Student: How does a binder grip a surface where aromatic rings, which favor burial, sit among charged side chains that need water or a polar partner?

Tutor: That is the problem at this helix-and-loop site on a DUF924 domain-containing protein from Pseudomonadota. The structures and binding effects here are all computed, and only experiments could confirm them.

Student: The target sequence is: MTSAIDIPEWNAVLDFWFPERCRPDFDVRSHQEYWVWRMRGGADEEIVARFTETAEAAARDELGHWADDPHGRLALIIALDQFPRSIWRDRPT

The starting nanobody, numbered sequentially along its chain, is: QVQLVESGGGLVQVGGSLRLSCVVSGSVSSNNVLGWYRQAPGKRREMVADIFGSGFPYYAGSVKGRFTISRDNAKKTSYLQMNNVKPEDTGVYYCRLLDDTTYWGQGTQVTVSS

Predicted structure:
Amino acid sequence: MTSAIDIPEWNAVLDFWFPERCRPDFDVRSHQEYWVWRMRGGADEEIVARFTETAEAAARDELGHWADDPHGRLALIIALDQFPRSIWRDRPT
Amino acid sequence: QVQLVESGGGLVQVGGSLRLSCVVSGSVSSNNVLGWYRQAPGKRREMVADIFGSGFPYYAGSVKGRFTISRDNAKKTSYLQMNNVKPEDTGVYYCRLLDDTTYWGQGTQVTVSS
């Protein structure tokens, strides 16, 4: 019986993808730097470490319940579309 | 030619502190990202911290609250202050520069002993 956890499963994804959610000192310049960092693969090792299981579960259709909430749906799109680009960046097809 | 030279590694006792430095030489853009990564034997290299050109820091969850990354843009240097170190912090620590491409230092060994 679980009584203590009210945090949505997808918060970790959204807090990572939108760092301003938890970091009030995140300004326009830092946001641009964060986006460039992600675009150039700077976050790849963190994504692999933290979100591989999430991306795999999303790919297996195991996270469909996330889509019942608008924030969960956004996180699911990120897990389906964006995390695989980092997880498999160096794996040629 | 971009080069990265790490220093400050060594032996440190559990609960202790150590400060790593990385000096960048050569031409780099103002929007580069400096970072620290580490690798234990038999494991893949993992992010410890990155710091943006603006000075905004980003940490791995496992070191948040214990490690502090900083940079001095005039000296083209990044620093990693490691406090309250744990045995799992043992590994080779690499400086990384993300600029036009990714550059790596040669690494400095950190060994946490009891």

It has no reliable predicted pose. What do G53P and P57A in its CDR2, with L98F in CDR3, do?

Tutor: Computed binding goes up, and this variant becomes the parent sequence. A pose emerges with binder F98 against target W37, R40, G41 and G42, where the glycines plausibly leave room for a ring. Binder A57 makes a backbone hydrogen bond to target R23, while P53 only grazes target R29 and E33. The three mutations share the credit.

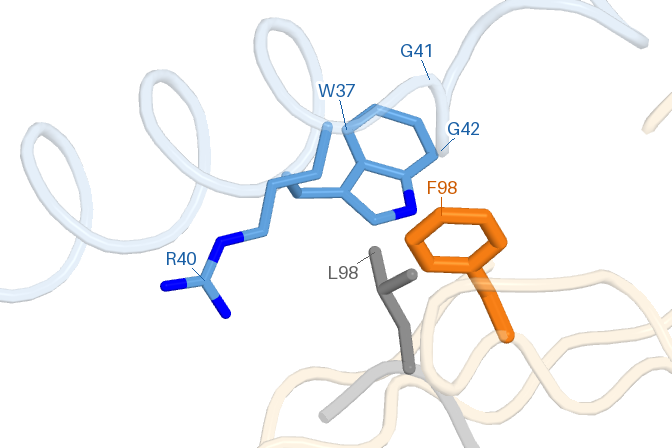
L98F beside target W37, R40, G41 and G42, with the old side chain gray, the new one orange and target residues blue. Dashes in these pictures mark polar contacts in a single prediction; the text follows the consensus of the predictions, so the two can differ.

Student: What about S54N and Y59F, both in CDR2?

Tutor: The variant ranks far worse, with no dependable pose. In the parent, binder S54 lies against target R29 and hydrogen bonds to target E33 through both backbone and side chain. Asparagine may be too long for that arrangement. Binder Y59 has no lasting contact, though its mutation could still matter.

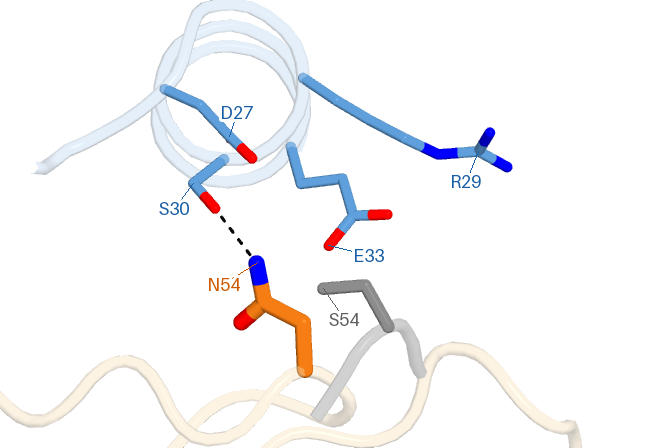
S54N with target R29, S30 and E33.

Student: And F52T with A57R, in the same loop?

Tutor: Computed binding drops steeply and the pose dissolves. Binder F52 rests on target E33, Y34 and W37, a surface threonine can hardly cover. The new arginine also brings positive charge near target R23. Either could be responsible.

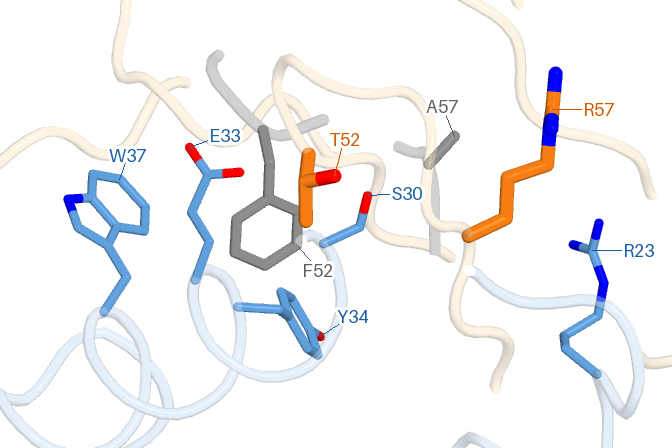
F52T and A57R with target R23, E33, Y34 and W37.

Student: How do P53S and F56Y in CDR2 fare?

Tutor: They rank worse. Binder Y56 lies on target F26 and S30 just as phenylalanine does, and S53 only brushes target E33. However, binder S54 loses its backbone hydrogen bond to that glutamate, perhaps because the loop is looser without proline.

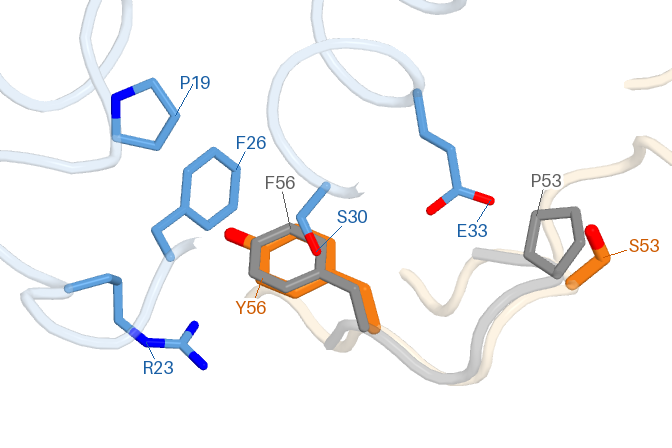
F56Y and P53S with target F26, S30 and E33.

Student: Next come S54T and Y58D in CDR2, with D100E in CDR3.

Tutor: Computed binding falls sharply, leaving no trustworthy pose. Binder Y58 packs against target E46 and hydrogen bonds to it, so aspartate there would set acid against acid. Threonine may also crowd the binder's S54 position. Binder D100 has only a glancing contact with target R40 to lose.

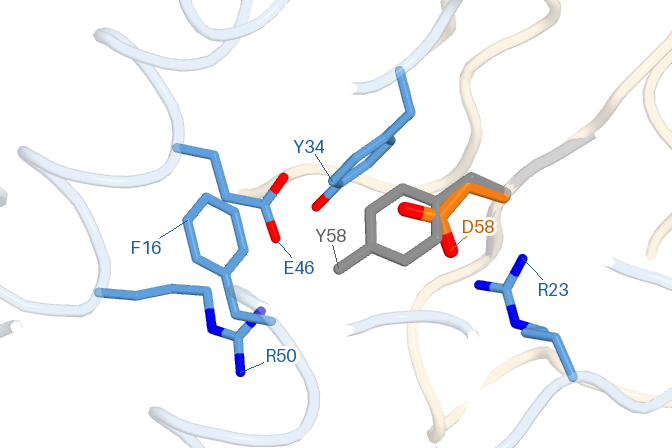
Y58D, overlaid on the parent's pose, near target Y34, E46 and R50.

Student: What happens with F52W and P53Q in CDR2, plus T102S in CDR3?

Tutor: This ranks far worse, and no pose holds. Tryptophan may not fit where binder F52 meets target E33, Y34 and W37, and glutamine removes proline's constraint next door. Binder T102 makes no steady contact.

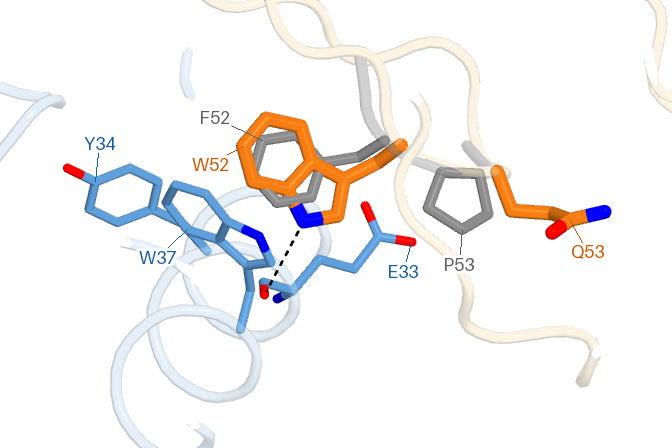
F52W and P53Q with target E33, Y34 and W37.

Student: And F56Y and A57N in CDR2, with D100G in CDR3?

Tutor: Computed binding goes far down, without a settled pose. The mutations alter the binder's ring on target F26 and S30, its backbone link to target R23 and its faint contact with target R40. Those contacts don't identify a cause.

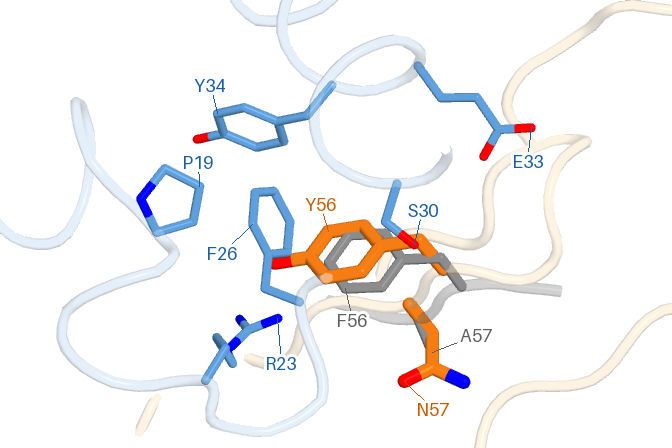
F56Y and A57N, overlaid on the parent's pose, near target R23, F26 and S30.

Student: What about V28I in CDR1 and Y58H in CDR2?

Tutor: The pair ranks far better and is carried forward. Binder H58 keeps tyrosine's packing and hydrogen bond with target E46, while position 28 stays off the interface. Elsewhere, binder P53 now packs against target E33, and binder F56 reaches target D25. The smaller ring may let CDR2 settle closer, but neither mutation is seen alone.

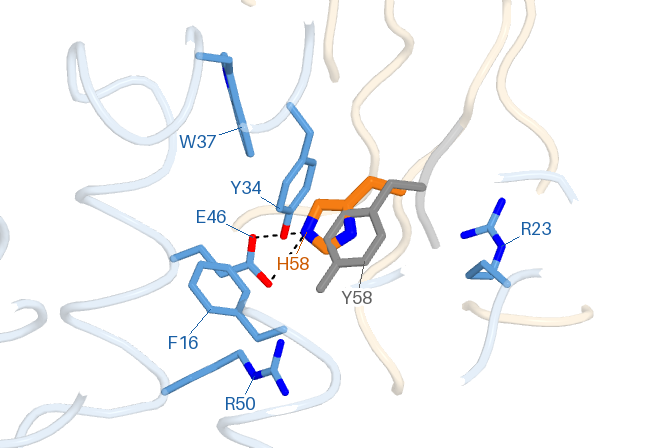
Y58H with target Y34, W37 and E46.

Student: Now V33F in CDR1 with S54T in CDR2?

Tutor: Computed binding plunges, and the pose is lost. Binder V33 sits against target W37, where phenylalanine may be too bulky. Threonine keeps serine's hydroxyl, but its extra methyl could disturb the bonds to target E33.

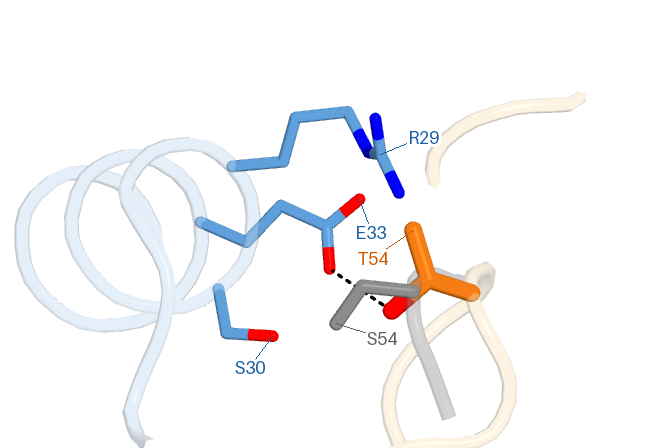
S54T with target R29, S30 and E33.

Student: How about V33M in CDR1, with D50T and F52R in CDR2?

Tutor: They rank far worse, with no convincing pose. Replacing binder D50 removes a negative charge near target E46, which should help. But binder V33 and F52 both touch target W37, and exchanging them for long, flexible side chains probably outweighs any relief.

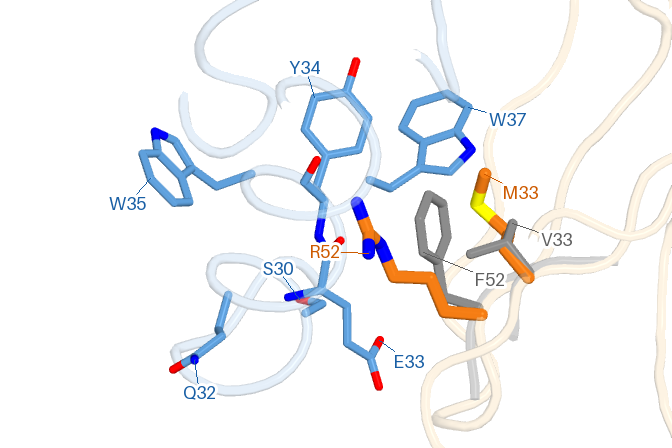
F52R and V33M, overlaid on the parent's pose, near target E33, Y34 and W37.

Student: What do S29P in CDR1, A57D in CDR2 and T101G in CDR3 do?

Tutor: Computed binding rises, making this the new parent sequence. Binder D57 keeps the backbone hydrogen bond to target R23 and adds a salt bridge, despite the like charge of target D25 nearby. Binder F56 trades target D25 for Y34, and binder D50 is no longer close to target E46. The salt bridge is a plausible cause, though binder positions 29 and 101 could act through loop shape without touching the target.

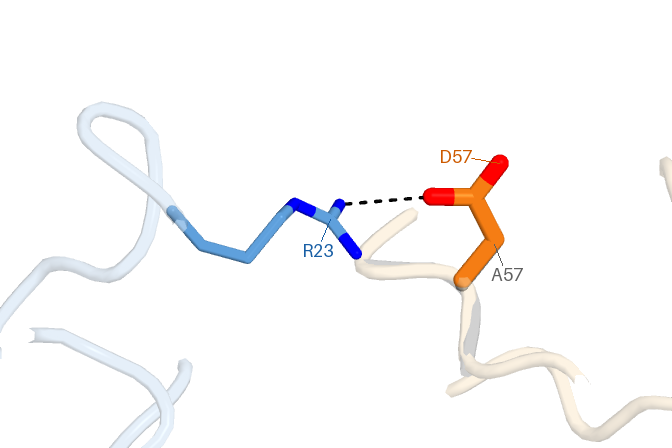
A57D with target R23.

Student: And H58R in CDR2 with F98L in CDR3?

Tutor: Computed binding is essentially unchanged, so the parent stays. Binder R58 replaces the hydrogen bond to target E46 with a salt bridge and touches target W37, but approaches positively charged target R50. Binder L98 keeps target R40 and G42 while losing W37 and G41. Gains and losses may cancel.

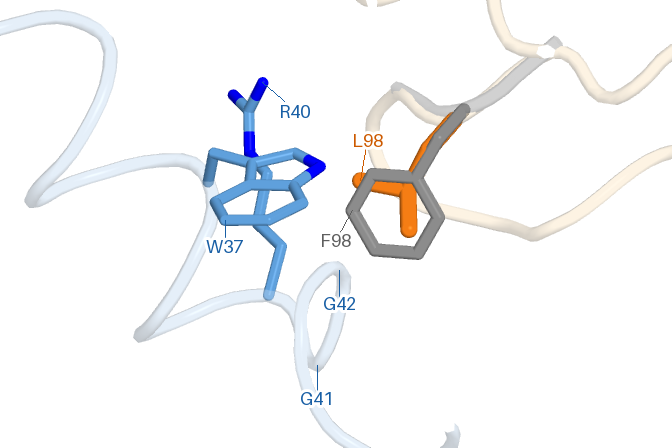
F98L with target W37, R40, G41 and G42.

Student: What about F56L in CDR2, with F98L and D100N in CDR3?

Tutor: That variant ranks worse. Binder L56 holds target F26 and S30 but gives up R23 and Y34, and binder L98 misses target G41 and G42. Binder D100 forms a salt bridge to target R40 in this parent, whereas asparagine offers only a hydrogen bond. New contacts elsewhere apparently don't compensate.

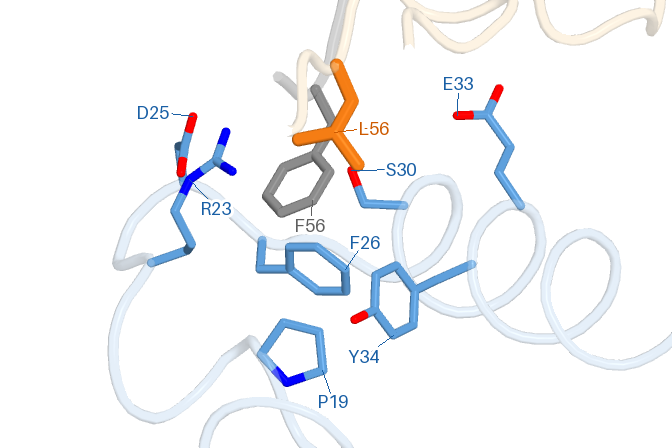
F56L with target R23, F26, S30 and Y34.

Student: Next are V33I in CDR1, with S54D and F56Y in CDR2.

Tutor: Computed binding sinks a long way, and the pose becomes uncertain. Binder S54 here hydrogen bonds to target S30 and E33, and aspartate would face that glutamate with a like charge. The slightly larger binder side chains against target W37 and F26 may contribute too.

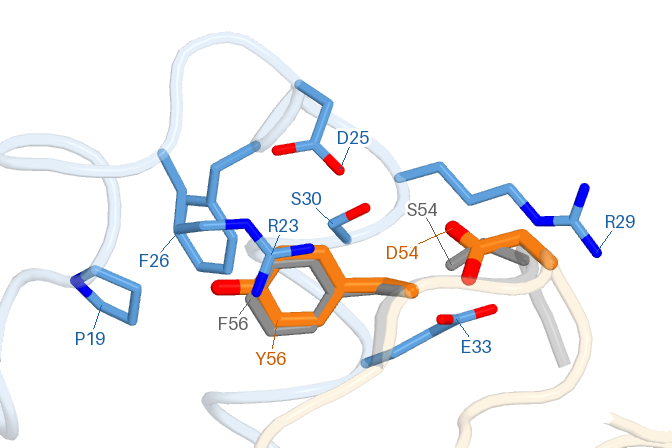
F56Y and S54D, overlaid on the parent's pose, near target F26, S30 and E33.

Student: And D50L and F56R in CDR2, with F98N in CDR3?

Tutor: They rank far worse, though a pose remains. Binder R56 gains a salt bridge to target D25 and hydrogen bonds to its backbone and to S30, but leaves target F26 and Y34 and lies near positive R23. Binder N98 retains only target W37, which binder L50 now packs against too. The new polar bonds seem a poor exchange for aromatic packing.

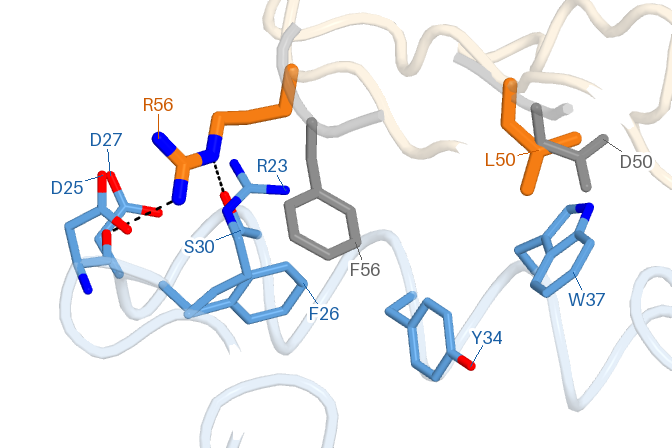
F56R and D50L with target R23, D25, F26, S30 and W37.

Student: What of S54Y in CDR2 with R96Y in CDR3?

Tutor: Down goes computed binding, by a wide margin, and no clear pose survives. Tyrosine is probably too large for serine's place beside target R29, S30 and E33. The second mutation removes the binder arginine that hydrogen bonds to the backbone of target G42.

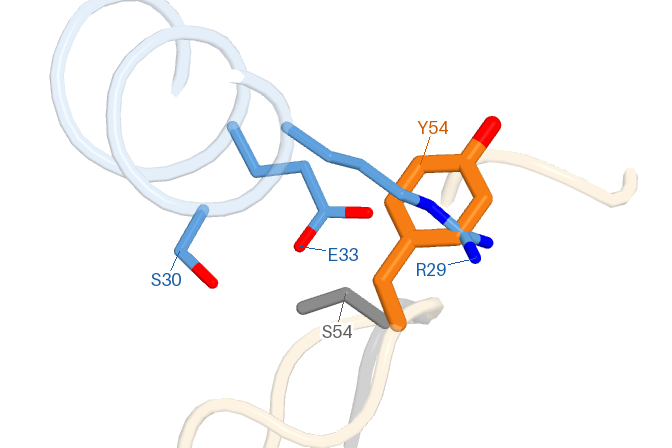
S54Y, overlaid on the parent's pose, near target R29, S30 and E33.

Student: And S54T in CDR2, with R96Y and D99A in CDR3?

Tutor: This also ranks far worse and lacks a reliable pose. The binder's links to target E33 and G42 are again at stake, while binder D99 hardly reaches target R40. Every replacement of binder S54 coincides with a lost pose, which suggests a tight fit, although other mutations always accompany it.

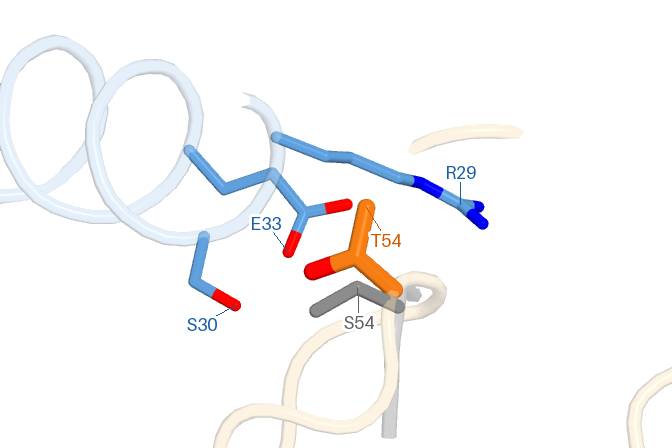
S54T, overlaid on the parent's pose, near target R29, S30 and E33.

Student: How do P53G and F56Y in CDR2 compare?

Tutor: Computed binding goes down. Binder G53 exchanges proline's packing on target E33 for a backbone hydrogen bond to target R29. Binder Y56 keeps phenylalanine's contacts with target R23, F26, S30 and Y34. A floppier loop or an unsatisfied hydroxyl could explain the decline.

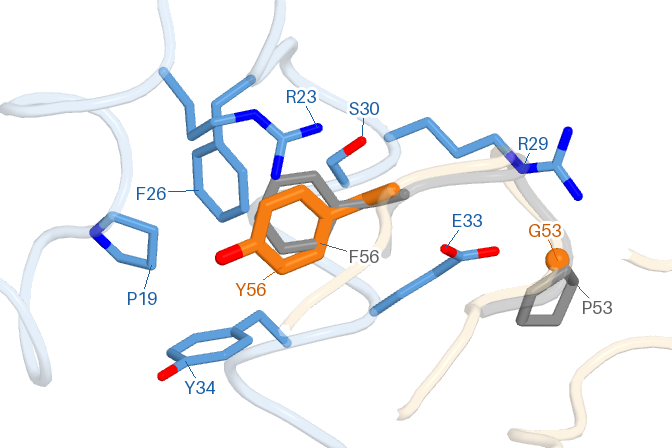
F56Y and P53G with target R23, F26, R29, E33 and Y34.

Student: Which design is best overall?

Tutor: The one carrying V28I, S29P, G53P, P57D, Y58H, L98F and T101G. It ranks far better than the start, with a confidently predicted interface: QVQLVESGGGLVQVGGSLRLSCVVSGSIPSNNVLGWYRQAPGKRREMVADIFPSGFDHYAGSVKGRFTISRDNAKKTSYLQMNNVKPEDTGVYYCRLFDDGTYWGQGTQVTVSS

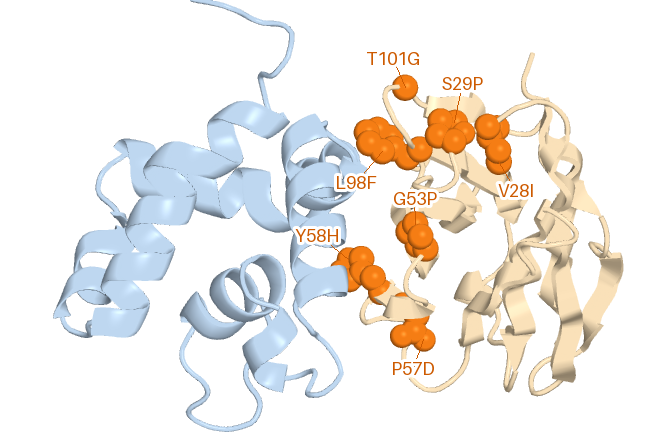
The final complex, with the target pale blue, the binder pale orange and side chains that differ from the start as orange spheres.

Student: So what does this target want from a binder?

Tutor: The predictions favor phenylalanine at binder positions 52, 56 and 98, covering target Y34, F26, W37 and the glycine loop, although leucine at 98 is tolerated alongside binder R58. They favor a compact V33 against target W37, and a rigid P53 and small hydrogen-bonding S54 against target E33.

Around that core, the binder's D57 pairs with target R23, its D100 with target R40, its H58 with target E46 and its R96 with the backbone of target G42. Framework residues Y37 and M47 of the binder rest on target E45 and E46.

Since the mutations come in groups, the warnings are inferences. The predictions argue against enlarging binder positions 33 or 54, replacing F52 or F56 even with another aromatic, placing acids opposite target E33 or E46, and giving up ring packing for extra polar bonds.